# Designing an Antibody Fv Against the RNA-Binding Protein Hfq

The target is Hfq from Alphaproteobacteria, a bacterial protein best known as an RNA chaperone. The binder is an antibody Fv, made of a heavy-chain domain (VH) and a light-chain domain (VL). Every structure and every judgment of binding below comes from computational prediction; none has been measured. Residues are numbered sequentially along each chain shown.

Target, Hfq: MDSHNVQDVFLSHLHTKRTPVTVFLMNGIRLLGTIDSFDKFSLVLRRDRHSQIVYKHTISTIVPLTVVQLFERQGSPQQGRTLSLRS

Starting binder, VH and VL: VH: EVQLVESGGGLVQPGGSLRLSCAASGFTIRSNFMSWVRQAPGKGLEWVSLIVPYYGLTYYADSVKGRFTISRDNSKNTLYLQMNSLRAEDTAVYYCAREGVLDDYFALDVWGQGTLVTVSS VL: DIQMTQSPSSLSASVGDRVTITCQASQDVGYSLNWYQQKPGKAPKLLIYDASSLYTGVPSRFSGSGSGTDFTFTISSLQPEDIATYYCQQAYQIKVTFGQGTKVEIK

Here is the predicted structure of the unmutated complex.
């Protein structure tokens, strides 16, 4: 069982950097905004006019509007290594 | 000045292939949502395809899925539409358009002048 | 798919008249509704985005309103250069769809 959570790393990066994203839903709807917060089941997508809850099970793809670099190898894997991201 | 210029339209037989080009100036194709929209003679506008910034995910209208391929060459700042297995109903003026993000809303804010594709025997 | 229905399909009006075009979406699209102008033989031009915001360089006689499923486009005082076909377009889905168009002519 893969125990790392690439979803949480991805969402945390987008949230921390306030990266604009397009969230594509399974039914073909697209939502533009920034990720204001998230938990296990949902995220809050913020736009200038409003915020909305989006349930993760309805999401097809999240497309950042800038290049996202989640991992930068800086040596051998070690416990406690900080994720290094370039932007 | 922001500009889009399509080329590559012409007369082609049913079942044939054609590649349309769209050269962009004043902005970079790589960093923008880019679309193809077509208009059959005397008819309304029909969205054909979209490519997203950077990552290059593509989307297609059901009527062209499997036959058309949107792509770009970032070094030439040029968008393409490869059209295969052409049918008479694909006859249209094909517009290249940028889908801008305006105040967090999508709109087709830059259009080329279009290139005519005629599919006829 | 979201169907967009414009009314009327065509209209004739005099210079100076107020012109109103309506657009109805088959489902709620929020404010994600755009208006385009297309003159014969020319590409469409964006006039209004997010239901009511005027695109840069567009004359103030053009306006839009509405949300959800019902939208209105208005030309407050029709000018000769406004002869065109006008299209509404939902931008709520990836598969954007256009209304069938409204042809505006001068009497």
């Amino acid at each position: 069982m893969d125990s790392h959570n690439v979803q949480d790393v991805f969402l945390s990066h987008l949230h921390t950097k306030r990266t604009p994203v397009t969230v594509f839903l399974m039914n073909g709807i697209r939502l533009l905004g920034t990720i204001d917060s998230f938990d296990k089941f949902s995220l809050v997508l913020r736009r200038d006019r409003h915020s909305q809850i989006v349930y993760k099970h309805t999401i097809s793809t999240i497309v950042p509007l800038t290049v996202v670099q989640l991992f930068e190898r800086q040596g051998s894997p070690q416990q406690g290594r900080t994720l290094s991201l370039r932007s | 000045e922001v500009q889009l210029v399509e080329s590559g339209g012409g007369l082609v037989q049913p079942g044939g292939s054609l590649r349309l080009s769209c050269a962009a100036s004043g902005f970079t194709i790589r960093s923008n949502f880019m679309s193809w929209v077509r208009q059959a003679p005397g008819k309304g506008l029909e969205w054909v395809s979209l490519i997203v910034p950077y990552y290059g995910l593509t989307y297609y209208a059901d009527s062209v899925k499997g036959r058309f391929t949107i792509s770009r060459d970032n070094s030439k700042n040029t968008l393409y539409l490869q059209m295969n297995s052409l049918r008479a109903e694909d006859t249209a003026v094909y517009y290249c358009a940028r889908e801008g993000v305006l105040d967090d809303y999508f709109a087709l804010d830059v259009w080329g002048q279009g290139t005519l594709v005629t599919v006829s025997s | 798919d979201i169907q967009m229905t414009q009314s009327p399909s065509s209209l004739s009006a005099s210079v100076g008249d107020r012109v109103t075009i309506t657009c109805q979406a088959s489902q709620d699209v929020g404010y994600s509704l755009n208006w385009y102008q297309q003159k014969p033989g020319k590409a469409p031009k964006l006039l209004i985005y997010d239901a009511s915001s005027l695109y840069t360089g567009v004359p103030s006689r053009f306006s839009g309103s509405g949300s959800g499923t019902d939208f209105t486009f208005t030309i407050s005082s029709l000018q000769p250069e406004d002869i065109a076909t006008y299209y509404c377009q939902q931008a709520y889905q990836i598969k954007v769809t256009f209304g069938q168009g409204t042809k505006v002519e001068i009497k």

The modelled site on Hfq combines greasy and charged patches. VH Phe33, Val52, Tyr54, Tyr55 and Tyr59 cover target residues Phe24, Val63, Pro64, Leu65, Thr66 and Val67. VH Val101 and Phe106 lie on target Leu32, and Phe106 also reaches target Arg30. Two acids form salt bridges: VH Glu99 with target Arg30, and VL Asp50 with target Arg49. VH Asp104 hydrogen-bonds to the backbone of target Asp48, but also brings two negative charges close together. VL residues 91 to 94 run along target Gly28, Ile29 and Arg30, largely through backbone hydrogen bonds.

Each trial mutates the best design so far, called the baseline. A variant becomes the new baseline only if it is predicted to bind better.

## 1. VH Tyr54 and Phe106, VL Asp50

The mutations are tyrosine 54 to threonine and phenylalanine 106 to glutamate in VH, with aspartate 50 to histidine in VL. The variant is predicted to underperform the baseline by a wide margin, and the baseline stays.

In the baseline, Tyr54 packs against target Leu65, Thr66 and Val67, Phe106 covers Arg30 and Leu32, and VL Asp50 pairs with Arg49. The model cannot place any of the three replacements reliably. A likely reason is that glutamate offers no greasy surface to Leu32, while histidine gives up the negative charge facing Arg49. The three effects cannot be separated.

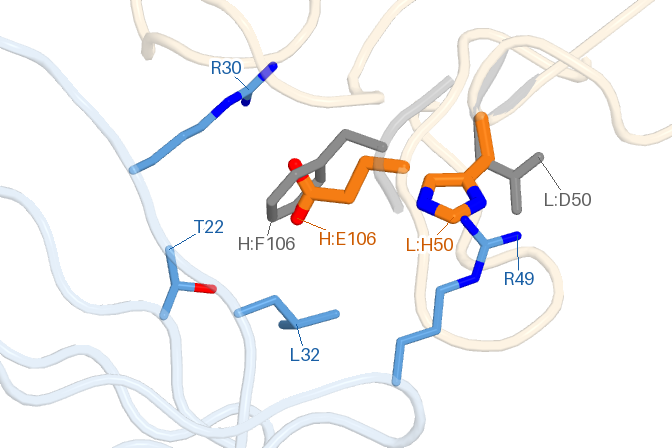
VH phenylalanine 106 to glutamate and VL aspartate 50 to histidine, near target Thr22, Arg30, Leu32 and Arg49; the old side chains are gray, the new ones orange and the target's residues blue. Only one of the repeated predictions is pictured each time, with dashes for its possible hydrogen bonds; the text goes by what most predictions agree on, which may be fewer bonds.

## 2. VH Tyr55

The mutation is tyrosine 55 to phenylalanine in VH. We'd expect binding to be about on par with the baseline's, so the baseline stays.

Tyr55 rests on target Pro64 and hydrogen-bonds to the backbone of Thr66 and Val68. Phenylalanine lacks the hydroxyl and loses both hydrogen bonds, but keeps the contact with Pro64. The pose shifts a little: VH Asp104 now packs against target Arg47, and VL Gln93 leaves Ile29. The retained aromatic ring may matter more here than the hydroxyl.

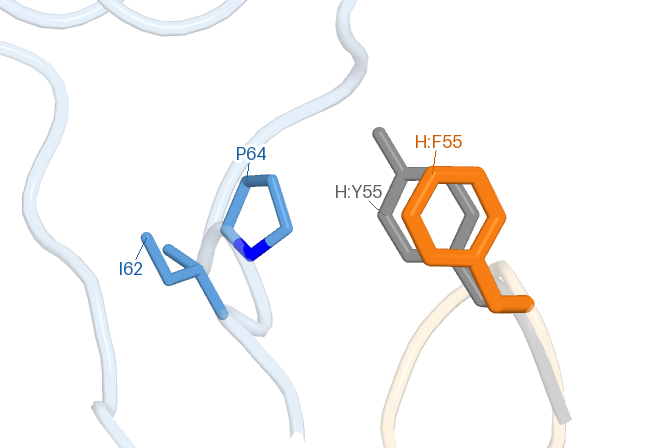
VH tyrosine 55 to phenylalanine, with target Ile62 and Pro64.

## 3. VL Ser53

The mutation is serine 53 to threonine in VL. It probably makes little difference to binding, by this prediction, and the baseline stays.

Ser53 sits at the edge of the interface, just brushing target Arg49, and threonine makes no lasting contact at all. Elsewhere, the side chain of VL Gln93 gains a hydrogen bond to the backbone of target Asn27 but loses Ile29, and VH Asp104 no longer crowds target Asp48. A small polar residue exchanged for another at the rim would be expected to change little.

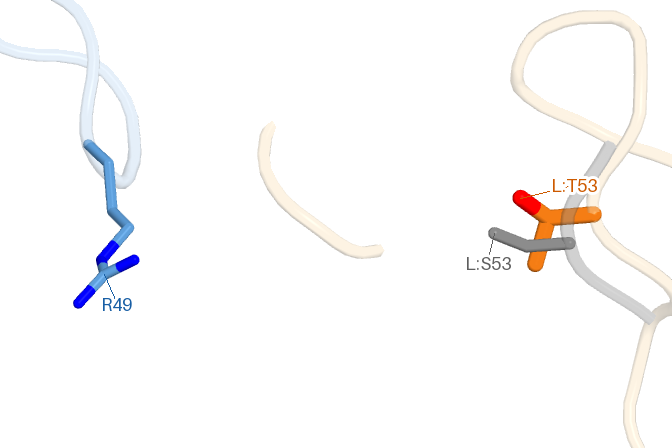
VL serine 53 to threonine, with target Arg49.

## 4. VH Arg30 and Val101

The mutations are arginine 30 to tyrosine and valine 101 to phenylalanine, both in VH. In silico, the pair should lower affinity for the target, and the baseline stays.

Arg30 of VH makes only a glancing contact with target Val67, whereas Val101 packs against target Leu32. Neither new residue has a dependable predicted position. Phenylalanine is much larger than valine, so it may be too bulky for the space beside Leu32, but the trial does not show which mutation is responsible.

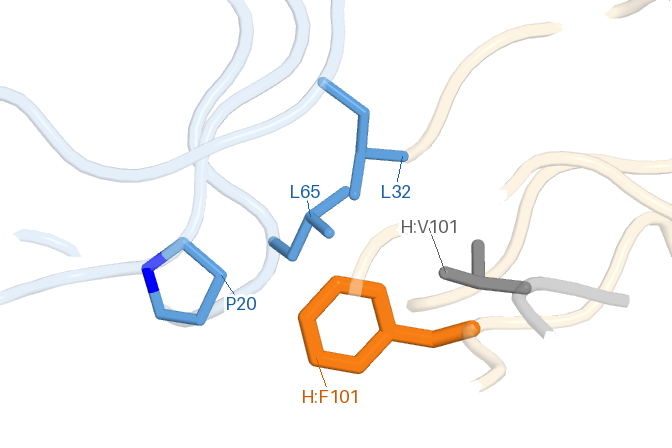
VH valine 101 to phenylalanine, with target Pro20, Leu32 and Leu65.

## 5. VH Glu99 and Tyr105, VL Asp50

The mutations are glutamate 99 to valine and tyrosine 105 to serine in VH, with aspartate 50 to threonine in VL. The variant is predicted to fall far short of the baseline, which stays.

Glu99 forms the salt bridge with target Arg30, and VL Asp50 forms the one with Arg49. Tyr105 lightly touches Leu32 and Arg49. The replacements have no reliable pose. Valine and threonine carry no charge, so two basic target residues probably lose their partners at once, though the serine may contribute too.

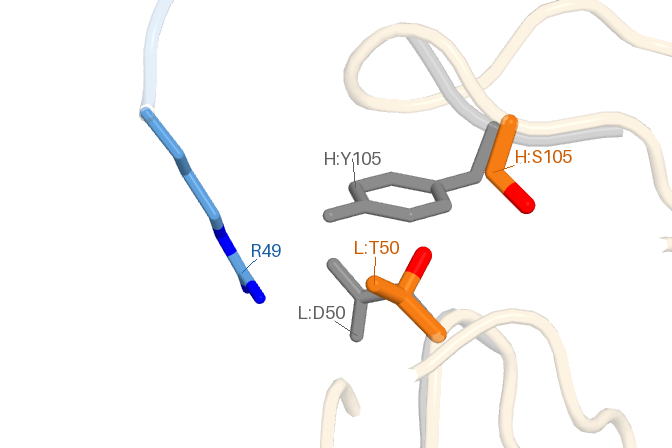
VH tyrosine 105 to serine and VL aspartate 50 to threonine, with target Arg49.

## 6. VL Gln93 and Ile94

The mutations are glutamine 93 to phenylalanine and isoleucine 94 to threonine, both in VL. We'd expect binding to be far stronger than the baseline's, and this variant becomes the new baseline.

Gln93 packs on target Gly28 and Ile29, with a backbone hydrogen bond to Arg30. Phe93 keeps the packing but loses that hydrogen bond. Ile94 packs on Phe24, Gly28 and Arg30; Thr94 keeps Phe24 and the backbone pairing with Gly28, and its side chain adds a hydrogen bond to Gly28's backbone. VH Asp104 also no longer sits close to target Asp48. An aromatic ring suits the apolar surface of Gly28 and Ile29, and threonine can satisfy exposed backbone, but the gain belongs to the pair.

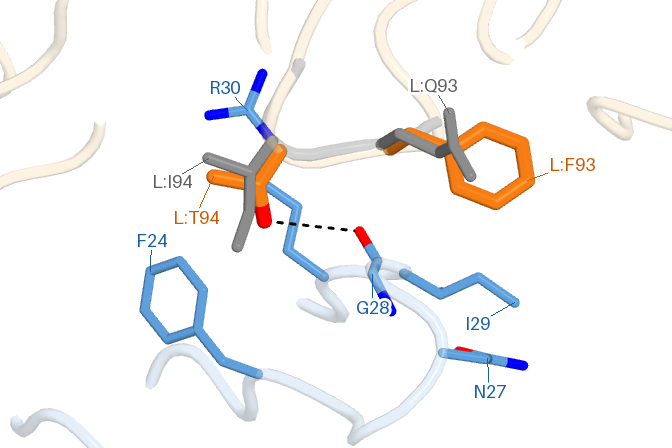
VL glutamine 93 to phenylalanine and isoleucine 94 to threonine, with target Phe24, Asn27, Gly28, Ile29 and Arg30.

## 7. VH Tyr54, Val101 and Phe106

The mutations are tyrosine 54 to serine, valine 101 to leucine and phenylalanine 106 to tryptophan, all in VH. Together they probably impair binding, according to the prediction, and the baseline stays.

Ser54 only grazes target Leu65 and Val67, where Tyr54 packed firmly. Leu101 still packs on Leu32, and Trp106 adds Thr22 to Arg30 and Leu32. As the pose shifts, VH Phe33 gains Thr22, but three hydrogen bonds go: VH Tyr55 to the backbone of Thr66, VH Asp104 to the backbone of Asp48, and the backbone pairing of VL Tyr92 with Arg30. The larger side chains may disturb the fit, costing more than their added contact returns.

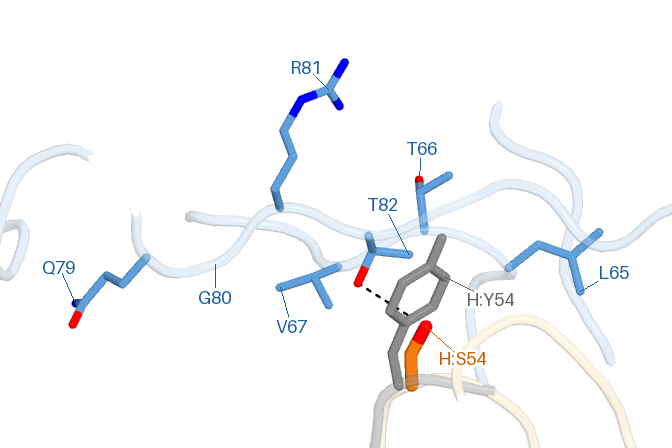
VH tyrosine 54 to serine, with target Leu65, Thr66, Val67, Gln79, Gly80, Arg81 and Thr82.

## 8. VH Val52 and Tyr54

The mutations are valine 52 to serine and tyrosine 54 to phenylalanine, both in VH. In silico, they should lower affinity for the target, and the baseline stays.

Val52 packs on target Phe24 and Val63; Ser52 barely reaches Val63. Phe54 keeps Leu65 and picks up Ser87, but leaves Thr66 and Val67. VH Phe33 moves from Leu65 to Thr22 and Phe24, and VH Tyr55 loses its hydrogen bonds to the backbone of Thr66 and Val68. Small, polar serine is probably a poor cover for Phe24, though the contribution of Phe54 is not isolated.

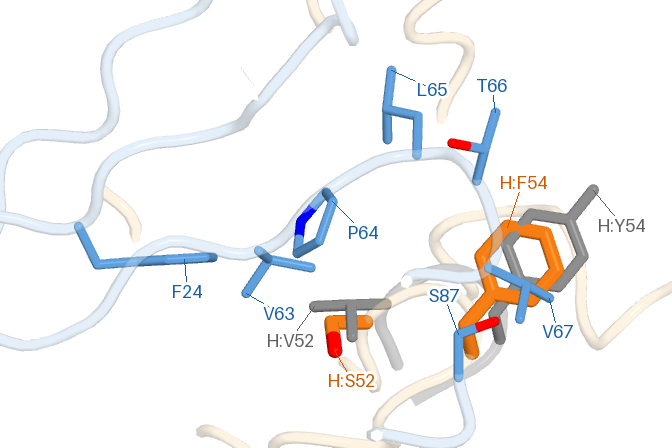
VH valine 52 to serine and tyrosine 54 to phenylalanine, with target Phe24, Val63, Pro64, Leu65, Thr66, Val67 and Ser87.

## 9. VL Tyr55, Tyr92 and Phe93

The mutations are tyrosine 55 to histidine, tyrosine 92 to arginine and phenylalanine 93 to glutamine, all in VL. The variant is predicted to roughly match the baseline, which stays.

Residue 55 has no lasting target contact in either form. Arg92 reproduces what Tyr92 did, packing on target Ile29 and pairing with Arg30 through the backbone. Gln93, the starting residue, gives up Ile29 but keeps Gly28 and regains its backbone hydrogen bond to Arg30. In VH, Tyr105 gains Arg47 and Phe106 gains Thr22, while Asp104 loses its hydrogen bond to Asp48's backbone. These exchanges may simply balance, so Phe93 is not shown to be essential.

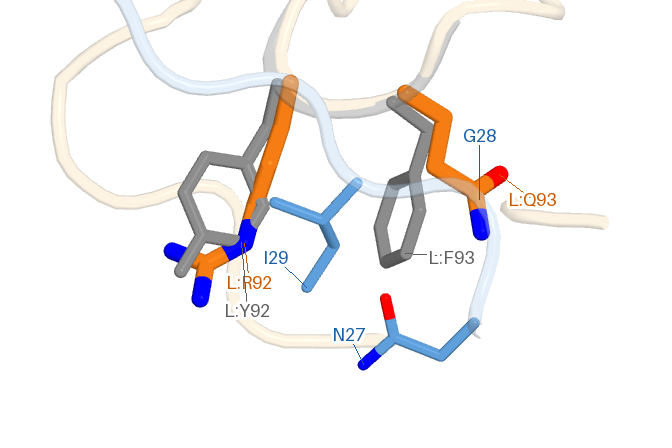
VL tyrosine 92 to arginine and phenylalanine 93 to glutamine, with target Asn27, Gly28 and Ile29.

## 10. VH Ser31, Tyr54 and Asp109

The mutations are serine 31 to lysine, tyrosine 54 to serine and aspartate 109 to serine, all in VH. We'd expect binding to be roughly equal to the baseline's, and the baseline stays.

Positions 31 and 109 make no steady contact before or after. Ser54 loses all of Tyr54's packing on target Leu65, Thr66 and Val67. The pose shifts, and VH Val52 leaves Val63 while Tyr55 loses both backbone hydrogen bonds. In return, VH Val101 reaches Leu65, and Leu102 reaches Pro20 and Leu65. This new apolar contact may compensate, suggesting that Tyr54 is helpful rather than indispensable.

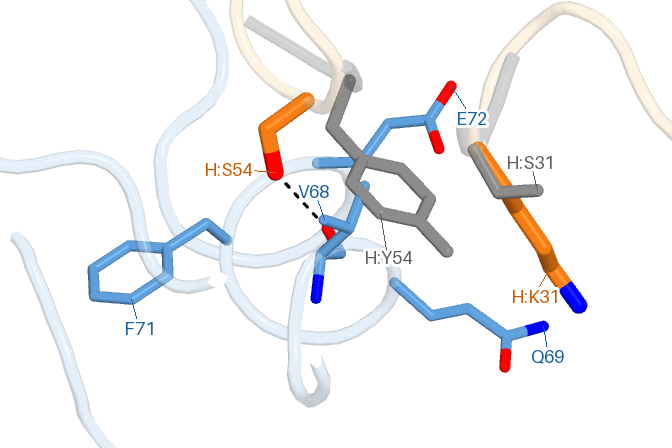
VH serine 31 to lysine and tyrosine 54 to serine, with target Val68, Gln69, Phe71 and Glu72.

## 11. VH Tyr54 and Glu99, VL Ala91

The mutations are tyrosine 54 to arginine and glutamate 99 to glutamine in VH, with alanine 91 to glutamate in VL. Together they probably impair binding severely, by this prediction, and the baseline stays.

Tyr54 covers target Leu65, Thr66 and Val67, Glu99 holds the salt bridge with Arg30, and VL Ala91 lies lightly against the same arginine. No replacement has a trustworthy pose. Glutamine is close to glutamate in size but uncharged, so the lost charge is a plausible cause, alongside a charged arginine placed at an apolar patch.

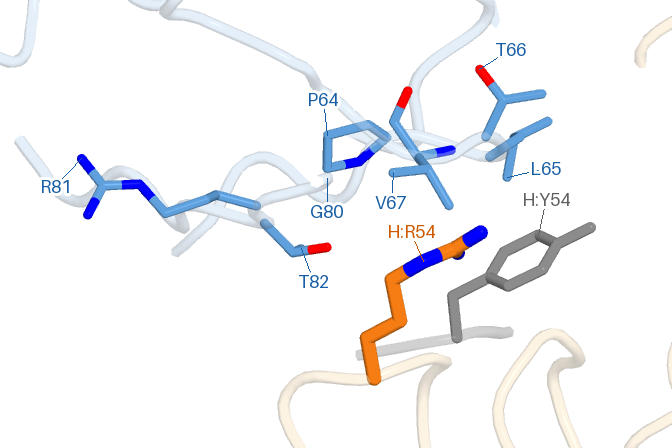
VH tyrosine 54 to arginine, with target Pro64, Leu65, Thr66, Val67, Gly80, Arg81 and Thr82.

## 12. VH Phe106 and VL Phe93

The mutations are phenylalanine 106 to tyrosine in VH and phenylalanine 93 to serine in VL. In silico, the pair should lower affinity for the target greatly, and the baseline stays.

Tyr106 keeps the packing on target Arg30 and Leu32 and adds a hydrogen bond to Thr22. Ser93 gains a side-chain hydrogen bond to the backbone of Gly28 and a backbone one to Arg30, but loses all packing on Gly28 and Ile29. Serine is probably too small for this position; the longer glutamine of trial 9 still covered Gly28.

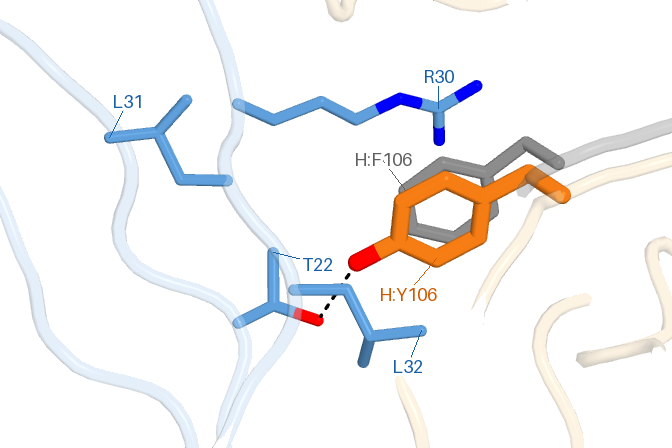
VH phenylalanine 106 to tyrosine, with target Thr22, Arg30, Leu31 and Leu32.

## 13. VH Asp104

The mutation is aspartate 104 to leucine in VH. The variant is predicted to outperform the baseline, and it becomes the new baseline.

Asp104 makes a backbone hydrogen bond to target Arg47 and a side-chain one to the backbone of Asp48. Leu104 has no steady target contact, so its benefit is not direct packing. With the shifted pose, VH Phe33 gains Thr22 and Phe24, and VH Leu102 gains Pro20. Removing a negative charge from the neighborhood of acidic Asp48 may be what helps.

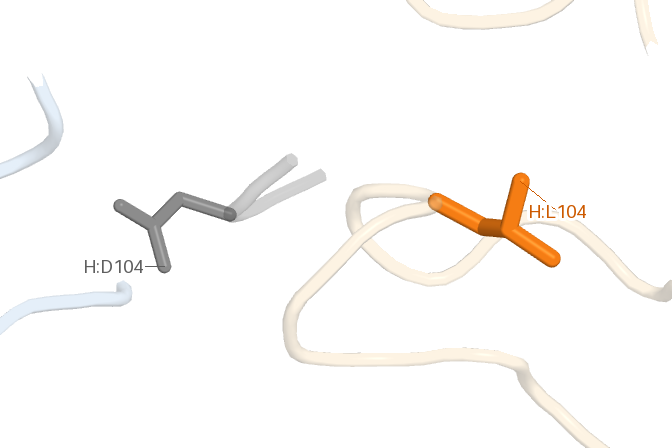
VH aspartate 104 to leucine, with no target residue close enough to be drawn.

## 14. VH Pro53 and Phe106, VL Tyr92

The mutations are proline 53 to valine and phenylalanine 106 to tyrosine in VH, with tyrosine 92 to arginine in VL. We'd expect binding to be stronger than the baseline's, and this variant becomes the new baseline.

Pro53 only skims target Val63 and Leu65, and Val53 makes no steady contact. Tyr106 retains the packing on Thr22, Arg30 and Leu32 and adds a hydrogen bond to Thr22. Arg92 again keeps the contacts of Tyr92 with Ile29 and Arg30. VH Leu57 gains Phe24 and VL Ala91 gains a backbone hydrogen bond to Arg30, while VH Phe33 loses Thr22 and Tyr54 loses Thr66. The tyrosine, both aromatic and polar, is a plausible contributor, but the three mutations are not separated.

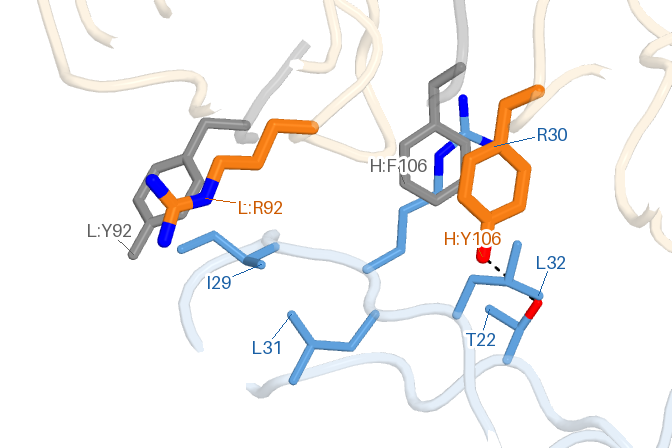
VH phenylalanine 106 to tyrosine and VL tyrosine 92 to arginine, with target Thr22, Ile29, Arg30, Leu31 and Leu32.

## 15. VH Ser31

The mutation is serine 31 to aspartate in VH. It probably makes almost no difference to binding, as predicted, and the baseline stays.

Ser31 has no steady target contact, and Asp31 merely brushes target Thr82. As with lysine in trial 10, a charge here seems to meet little that could reward or punish it.

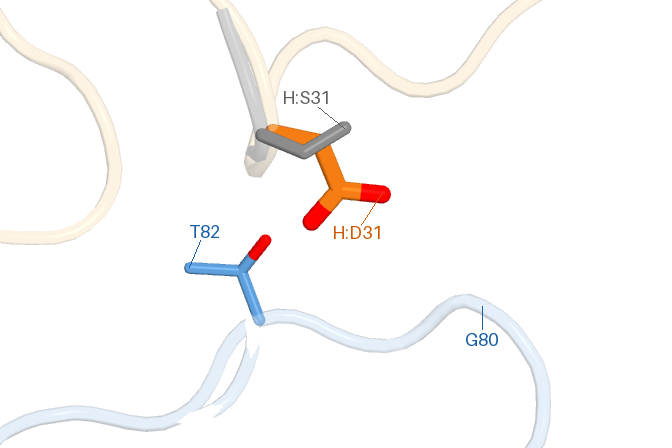
VH serine 31 to aspartate, with target Gly80 and Thr82.

## 16. VH Tyr106 and VL Arg92

The mutations are tyrosine 106 to serine in VH and arginine 92 to leucine in VL. In silico, they should lower affinity for the target drastically, and the baseline stays.

Tyr106 packs on target Thr22, Arg30 and Leu32 and hydrogen-bonds to Thr22; Ser106 only touches Leu32 and Arg47. Leu92 keeps both contacts of Arg92. In the shifted pose, VH Phe33 gains Thr22 and Val63 and Leu104 gains Pro20, but Leu57 loses Phe24, Leu102 loses Pro20 and Tyr105 loses Leu32. The contacts point to the missing aromatic ring at 106 as the likelier cause, without proving it.

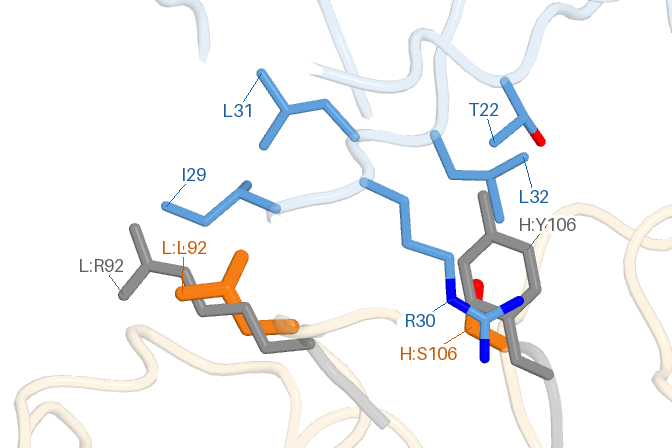
VH tyrosine 106 to serine and VL arginine 92 to leucine, with target Thr22, Ile29, Arg30, Leu31 and Leu32.

## The best design

The best design overall is the variant from trial 14, predicted to bind far better than the starting binder. It differs by proline 53 to valine, aspartate 104 to leucine and phenylalanine 106 to tyrosine in VH, and by tyrosine 92 to arginine, glutamine 93 to phenylalanine and isoleucine 94 to threonine in VL.

Best binder, VH and VL: VH: EVQLVESGGGLVQPGGSLRLSCAASGFTIRSNFMSWVRQAPGKGLEWVSLIVVYYGLTYYADSVKGRFTISRDNSKNTLYLQMNSLRAEDTAVYYCAREGVLDLYYALDVWGQGTLVTVSS VL: DIQMTQSPSSLSASVGDRVTITCQASQDVGYSLNWYQQKPGKAPKLLIYDASSLYTGVPSRFSGSGSGTDFTFTISSLQPEDIATYYCQQARFTKVTFGQGTKVEIK

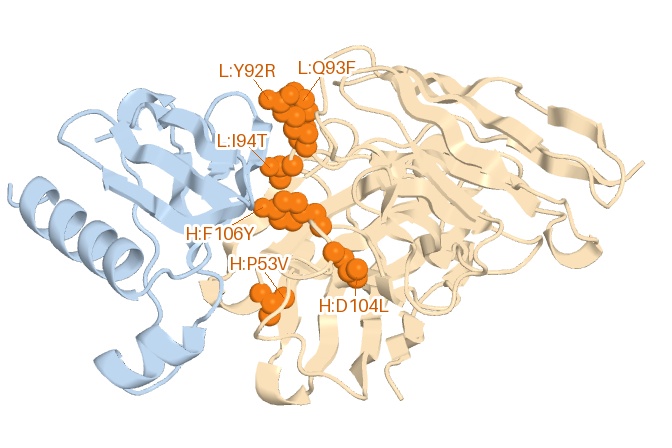
The whole complex, with the target pale blue, the binder pale orange and the side chains that differ from the start shown as orange spheres.

## What this target wants from a binder

The predictions favor an acid at VH 99, facing target Arg30: both uncharged replacements belong to variants that fare far worse. They likewise favor an acid at VL 50, which pairs with Arg49 in the starting model and Arg47 in the best one. Each of these losses came with other mutations, so the lesson is strong but not isolated.

At VH 106 they favor an aromatic side chain over Thr22, Arg30 and Leu32. Tyrosine appears in the best design, while glutamate and serine accompany large losses. Tryptophan also came with a loss, so greater size is not clearly better. A modest apolar residue suits VH 52, against Phe24, and valine remains the safest choice at VH 101. At VH 55, the aromatic ring seems to matter more than the hydroxyl.

On the light chain, VL 93 favors a side chain long enough to cover Gly28: phenylalanine or glutamine, not serine. Threonine at VL 94 can hydrogen-bond to Gly28's backbone, and VL 92 tolerates arginine, since its backbone pairing with Arg30 persists.

The clearest thing to avoid is an acid at VH 104, near target Asp48, because leucine alone there is predicted to help. VH 54 is more forgiving: tyrosine packs well, yet serine was tolerated in one combination. VH 31 and VL 53 lie at the margin, where mutations are predicted to change little.